# Shaping a minibinder for a PIN domain-containing protein

The target, a PIN domain-containing protein: MIAASPPPRVVLDTNVCLDIFLFHDAQSAALHVAMREGRIQAVTRSDCRAEWLRVLHYPQVPIGAEARPGIEAAFDALVHCLPDEQATASPEVSLPRCADPDDQMFLELAQAAGARWLVSKDNELLKLAPRCARDGLFWIGLPQAWSPRHG

The starting binder, 69 residues long: SREMERRLEEMLRREGVPEEMRREIMRQYREHARRGLKRSIKYMFYYIMYVMKQRGLGRAARALDRLRR

Structure prediction before any mutation:
Amino acid sequence: MIAASPPPRVVLDTNVCLDIFLFHDAQSAALHVAMREGRIQAVTRSDCRAEWLRVLHYPQVPIGAEARPGIEAAFDALVHCLPDEQATASPEVSLPRCADPDDQMFLELAQAAGARWLVSKDNELLKLAPRCARDGLFWIGLPQAWSPRHG
Amino acid sequence: SREMERRLEEMLRREGVPEEMRREIMRQYREHARRGLKRSIKYMFYYIMYVMKQRGLGRAARALDRLRR
């Protein structure tokens, strides 16, 4: 039984989830290890998880359908899906607006969950990194740039 | 767009992507573009770039990355 404080939280956009769970990309390895060892907790919410599942089921996915359930199980084992009432951004917190409105849900989730990091390969989210750092919200960056010391 | 479609096909030929792979990429792109499925095209390109890298077509994957931006 661990009595320590809960691990700091990370939000992963969909392409980072693909790198970790489907592609096993070496540039995401440190992040994946930290998640497996419980040093950080990856979180999602219903709409972000729904996008992950939708993208994993696109016909272009480069895996056979028989492999998909194991990938879904690996995601659900490591990425904690928060109830919506715990994952709704506070209206009193000023979040920057992403130029891609479909990515705004990741910013909302990161703020609502008190995440330390939002890891993304999306240029429109990455452009918000200086603003989010200045406002004390969370770190945004590439998976290869991630370190537990940031944030 | 029709311009992006032409640029994609020309890039695939220029980078030496095998004909069967080019046909499938163009089929997928045309279907998604016709239906206006911008979000799915984004992930289609991610999947295609990954497959290119696995097949030793890293230069083509980088060219696709530049084209889609």

The target site has an acidic region (Glu51, Asp100, Asp102, Asp103, Asp122) beside a largely nonpolar surface (Leu18, Phe23, Val55) and a loop running from Tyr58 to Pro62. The binder lays its third helix across it, with Arg39 and Lys42 facing the acids and Tyr43, Tyr46, Tyr47 and Tyr50 covering the neighbouring surface. All structures and outcomes here come from computational prediction and scoring of the interface, not from measurement.

## The acidic region and the Tyr58 loop

In the first round, Gln28Arg with Lys42Phe is predicted to weaken binding sharply. Binder Gln28 originally rests against target Gln60, and Lys42 pairs with target Asp103 and Asp122. The variant cannot be placed reliably, perhaps because phenylalanine offers those acids no countercharge, so the start remains the incumbent, the best design so far.

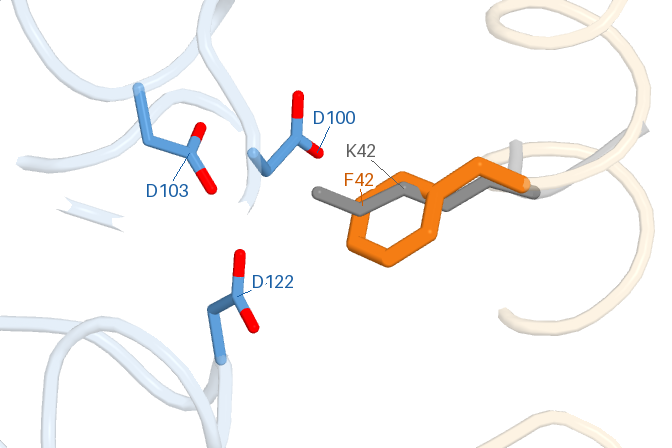
Lys42Phe beside target Asp100, Asp103 and Asp122, with the old side chain gray, the new one orange and target residues blue. The close-ups each come from a single predicted structure, whose polar contacts are dashed; the text counts only contacts that most of the models share.

Ser40Gln is expected to help, and joins the incumbent. Both side chains touch target Tyr58, but the longer glutamine may cover the ring better. Nearby, binder Tyr43 gains contact with target Asn15 and loses its hydrogen bond to Glu51.

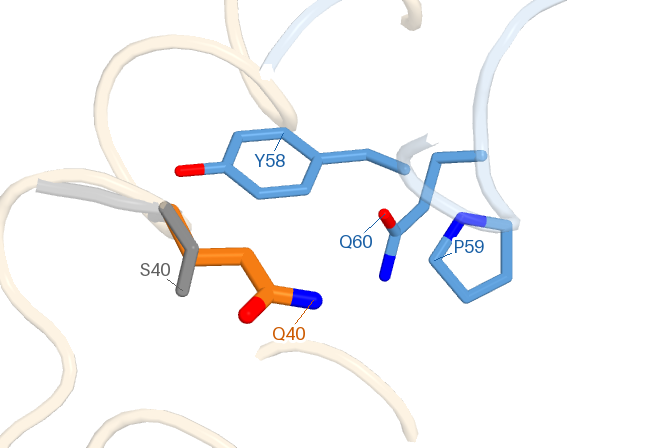
Ser40Gln with target Tyr58, Pro59 and Gln60.

With Gln28Asp, His32Ala and Tyr50His, predicted affinity rises, and all three are kept. Binder positions 28 and 32 largely withdraw from target Gln60, while His50 keeps target Phe23 but lets go of Pro62. Binder Tyr47 also sheds contacts. In exchange, Arg39 gains a salt bridge to target Asp102, Gln40 reaches target Gln60, and Tyr43 recovers its bond to target Glu51. The helix may be better seated, though no single substitution can take the credit.

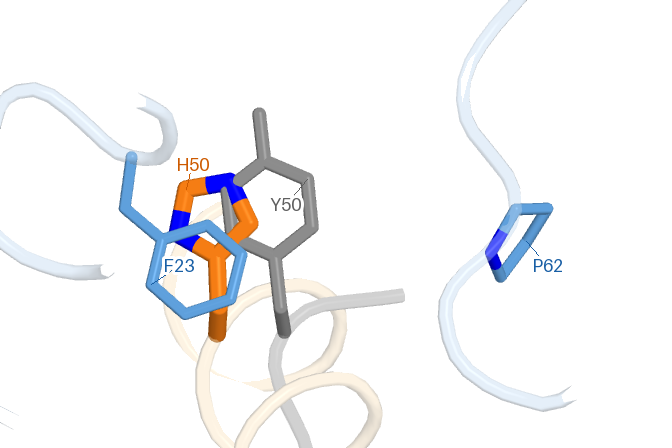
Tyr50His with target Phe23 and Pro62.

Met44Thr with Tyr47Trp is far inferior by the score. Threonine still meets target Gln60, and tryptophan retains target Phe23, Val61 and Pro62. Binder Arg39 loses its bridge to target Asp102, but the contacts hardly explain so large a drop.

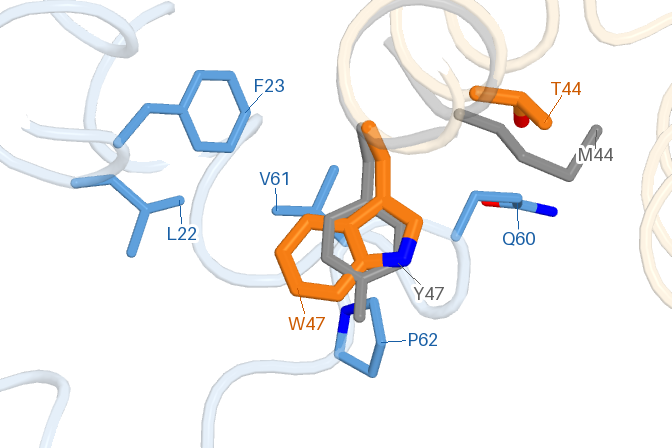
Tyr47Trp and Met44Thr among target Phe23, Gln60, Val61 and Pro62.

Gln40Leu is expected to hurt. Leucine touches the same target residues, Tyr58 and Gln60, but binder Tyr43 slips from target Leu18 and Tyr58, and Arg39 again loses its bridge to target Asp102. A branched, nonpolar side chain here may unsettle its neighbours.

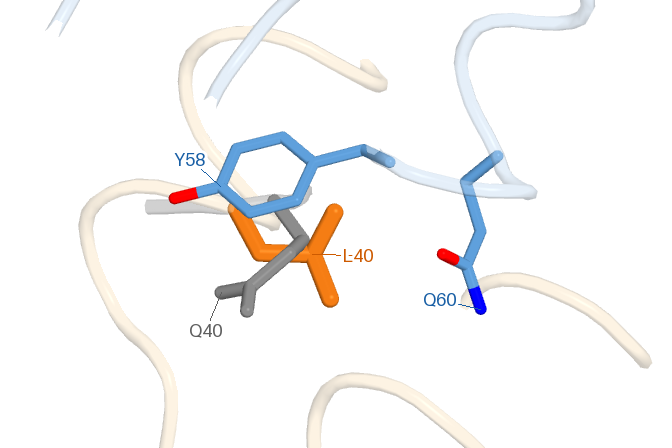
Gln40Leu with target Tyr58 and Gln60.

Leu37Val, in the binder loop before the third helix, lowers predicted affinity. Leucine only grazes target Gln60, and valine has no lasting contact. The cost may be indirect, since binder Gln40 leaves Gln60 and binder Arg68 loses its hydrogen bond to the backbone of target Lys121.

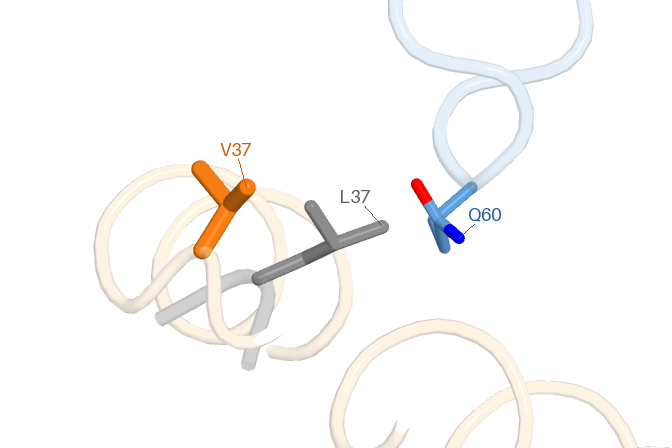
Leu37Val near target Gln60.

Lys42Ser alone is predicted to weaken binding greatly. The incumbent's lysine bridges target Asp100 and Asp103, whereas the short, neutral serine engages neither, and binder Arg68's backbone bond also goes. This round isolates position 42 and suggests that it needs a positive charge with enough reach.

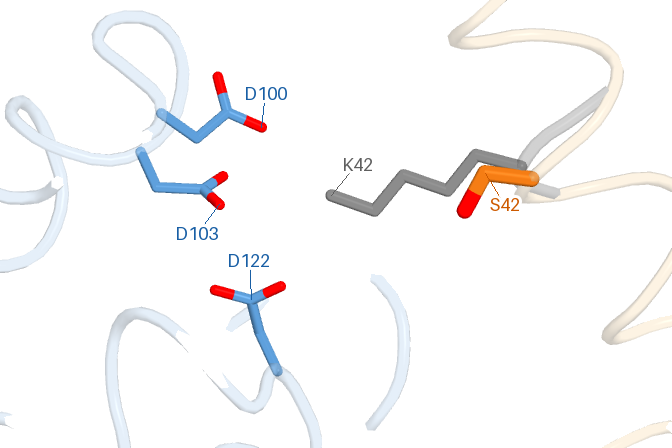
Lys42Ser facing target Asp100, Asp103 and Asp122.

## The third helix and its flank at Gln60

Lys42Asn, Tyr43Ile and Lys53Tyr together are expected to hurt badly. They remove the binder's charge facing target Asp100 and Asp103, the ring lying against target Thr14, Leu18, Val55 and Tyr58, and a salt bridge to target Asp25. No dependable binding mode emerges, so the new contacts are unknown.

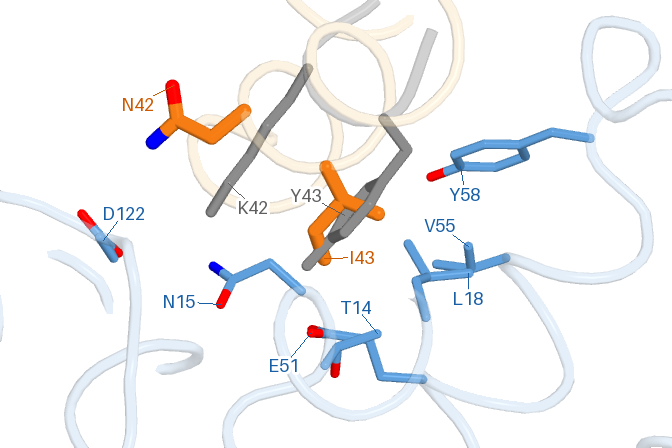
Tyr43Ile and Lys42Asn with target Thr14, Leu18, Glu51, Val55, Tyr58 and Asp122.

Asp28Gln, Ala32Leu and Ile48Thr leave predicted affinity about level, and the incumbent stays. Binder Leu32 now rests on target Gln60 and Gln28 brushes it, while position 48 remains out of contact. Extra contact with Gln60 seems to buy little.

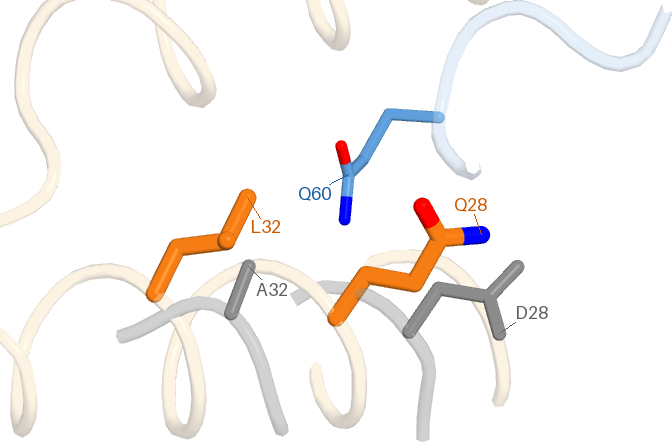
Ala32Leu and Asp28Gln beside target Gln60.

With Arg39Lys, Met44Thr and Tyr47Trp, predicted affinity falls steeply. Lysine keeps the bridges to target Glu51 and Asp102, but loses Asp100 and Asp103 and approaches the like-charged target Arg54. Binder Thr44 stays on target Gln60, while Trp47 loses target Val61. Arginine's broad guanidinium probably spans the acids better, but the other two substitutions already fared poorly without Arg39Lys, so its own cost is uncertain.

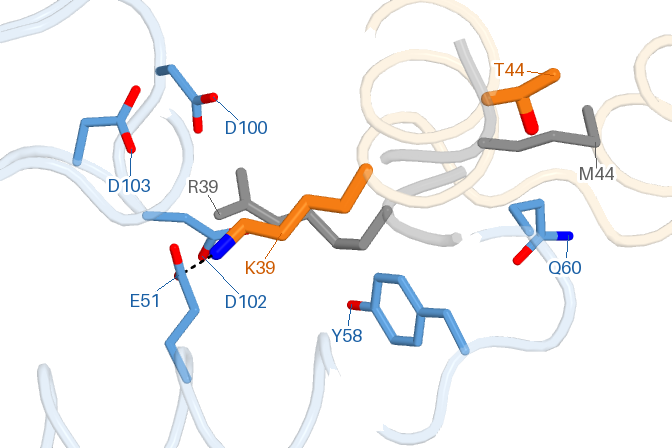
Arg39Lys and Met44Thr with target Glu51, Gln60, Asp100, Asp102 and Asp103.

The combination of Tyr43Arg, Tyr46Glu and Tyr47Phe is much inferior by the score. In the incumbent these tyrosines cover the target from Thr14 and Leu18 across to Phe23 and Pro62, with hydrogen bonds to Glu51 and Asn15. The variant has no trustworthy placement, plausibly because charges now stand in for much of that aromatic surface.

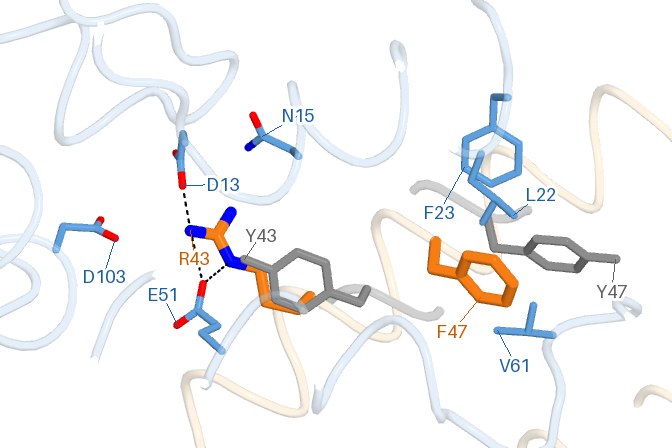
Tyr43Arg and Tyr47Phe with target Asn15, Phe23, Glu51 and Val61.

Ala32Thr with Leu37Tyr is predicted to weaken binding. Threonine gains a hydrogen bond to target Gln60, but the tyrosine finds no steady partner and binder Arg39 loses its bridge to target Asp102. A new bond at the rim need not offset a disturbance at the centre.

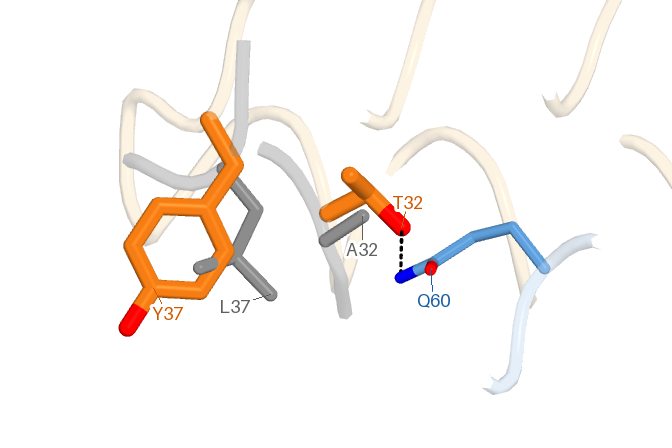
Ala32Thr and Leu37Tyr near target Gln60.

## The binder's periphery and the surface around Tyr43

Glu5Asp with Arg69Gln is predicted to strengthen binding, and both enter the incumbent. Binder Gln69 settles against target Asn123, which arginine only skimmed, while position 5 has no lasting target contact either way. The terminal glutamine is the likelier cause, though the two are not tested apart.

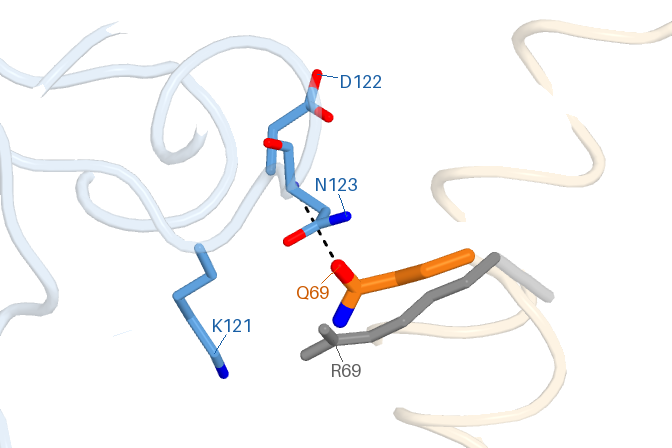
Arg69Gln with target Lys121, Asp122 and Asn123.

Tyr43Arg with Arg68Val is expected to hurt considerably. Arginine at 43 forms a salt bridge to target Glu51 and a hydrogen bond to Asn15, but gives up Leu18. Valine drops the backbone bond to target Lys121, and binder Tyr46 and Lys53 lose their polar links to target Asn15 and Asp25. The new ion pair apparently cannot repay these losses.

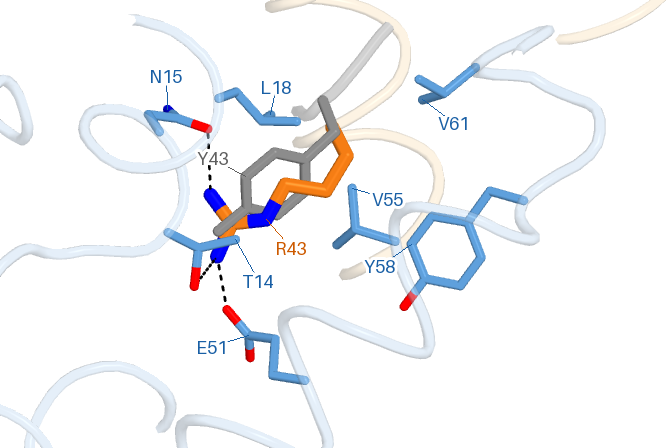
Tyr43Arg among target Thr14, Asn15, Leu18, Glu51, Val55 and Tyr58.

Leu37Gln with Tyr43Asn sends predicted affinity far down. Binder Gln37 stays clear of the target. Asn43 preserves the hydrogen bond to target Glu51 but loses Leu18 and Tyr58, and the binder shifts, drawing its Arg39 from target Asp100 and Asp102 toward Asp13. The bond alone seems a poor replacement for the ring.

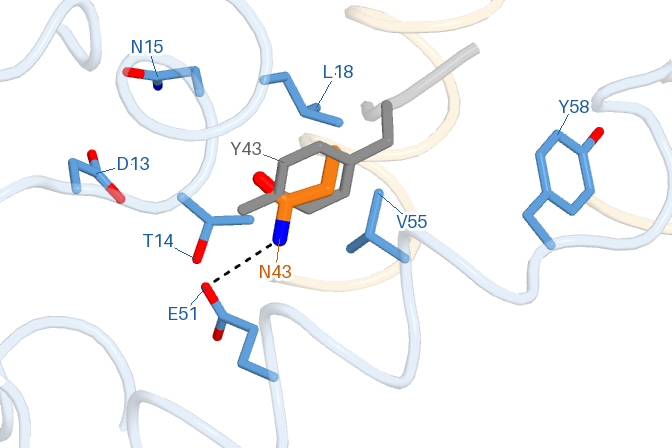
Tyr43Asn with target Asp13, Thr14, Leu18, Glu51, Val55 and Tyr58.

Tyr43Val, Met44Leu and the reversion Gln69Arg are far inferior by the score. Binder positions 44 and 69 still touch target Gln60 and Asn123. Valine contacts target Val55, Tyr58 and Val61 but misses Thr14, Leu18 and Glu51, and binder Arg39 and Lys42 both lose salt bridges. Nonpolar character without tyrosine's reach looks insufficient too.

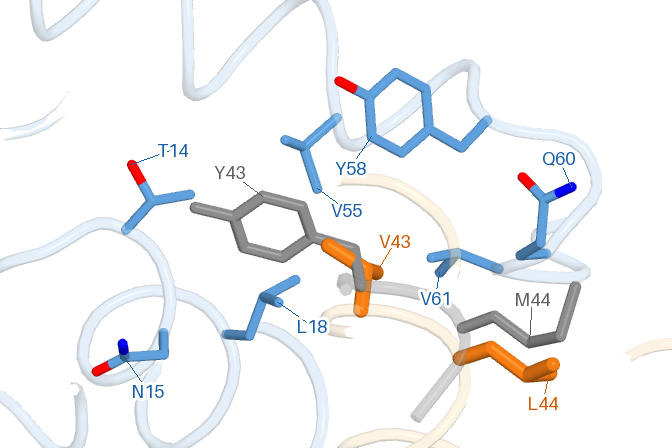
Tyr43Val and Met44Leu with target Thr14, Leu18, Val55, Tyr58, Gln60 and Val61.

Glu20Asp with Gly58Pro makes no appreciable difference to predicted binding, and neither is kept. These positions, in the binder's second and fourth helices, have no sustained target contact before or after.

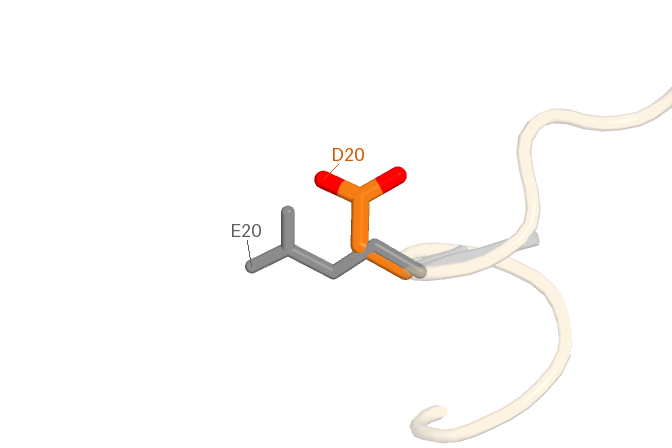
Glu20Asp, with no target residue near enough to draw.

Lys42Arg, Tyr43Gln and Lys53Leu are predicted to weaken binding markedly. Arginine preserves the bridges to target Asp100, Asp103 and Asp122, so suspicion falls on the other two. Glutamine trades target Leu18, Tyr58 and Glu51 for hydrogen bonds to Asn15 and Asp122, while leucine abandons target Asp25. The binder again shifts, with its Arg39 moving toward target Asp13.

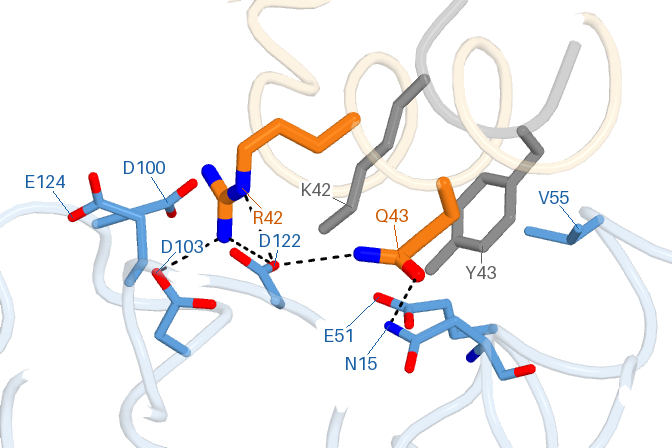
Tyr43Gln and Lys42Arg with target Asn15, Glu51, Val55, Asp100, Asp103 and Asp122.

Gln40Val with Tyr46Asp is expected to hurt. Valine keeps target Tyr58 and Gln60, and aspartate holds the hydrogen bond to target Asn15 while adding a salt bridge to Lys121. However, the ring's packing is gone, as are binder Arg68's backbone bond and Arg39's bridge to target Asp102. Either substitution could be responsible.

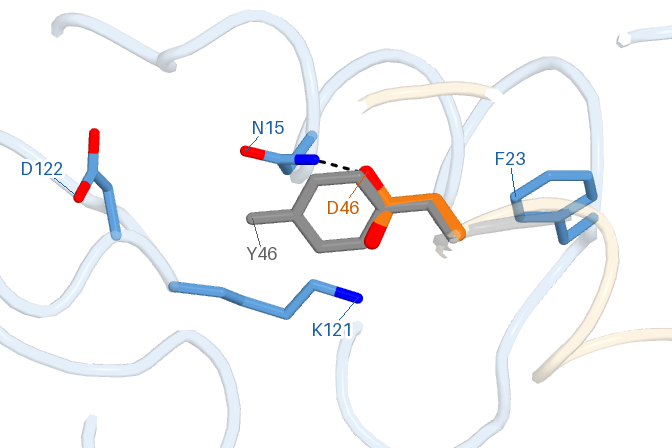
Tyr46Asp with target Asn15, Phe23, Lys121 and Asp122.

## The whole interface

The best design carries Glu5Asp, Gln28Asp, His32Ala, Ser40Gln, Tyr50His and Arg69Gln. It is far superior to the start by the score, and its interface is predicted with confidence.

Its sequence: SREMDRRLEEMLRREGVPEEMRREIMRDYREAARRGLKRQIKYMFYYIMHVMKQRGLGRAARALDRLRQ

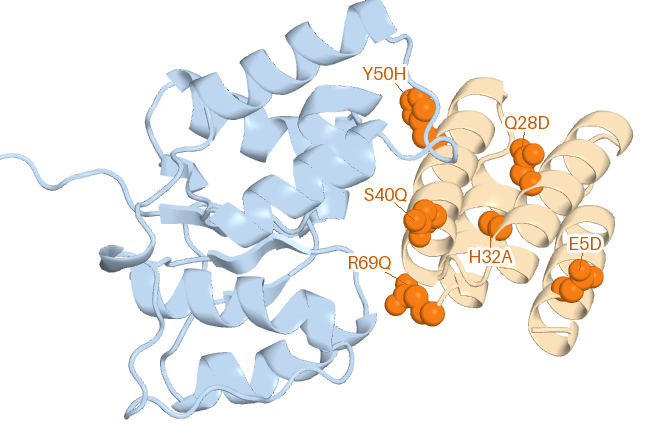
The final complex, with the target pale blue, the binder pale orange and side chains that differ from the start as orange spheres.

The predictions favor a helix that presents long positive side chains to the acidic region and aromatic rings to the surface beside it. Binder Arg39 spans target Glu51, Asp100, Asp102 and Asp103, while Lys42, whose value is tested most directly, bridges target Asp100, Asp103 and Asp122. Binder Tyr43 combines broad packing with a hydrogen bond to target Glu51. Every variant replacing it falls far behind, although each carries other substitutions too.

Around that centre, the favored binder has glutamine at 40 against target Tyr58 and Gln60, Met44 also on Gln60, Tyr46 on target Asn15, and Tyr47 and His50 on target Phe23. At the edge, its Lys53, Arg68 and Gln69 meet target Asp25, Lys121 and Asn123, respectively.

The predictions argue against neutralizing position 42, giving up the ring at 43, putting branched nonpolar residues at 40, replacing Leu37, or pairing Thr44 with Trp47. Added contact with target Gln60 from the binder's second helix brings no evident reward, and a new polar bond is not expected to pay if it costs the central packing or salt bridges.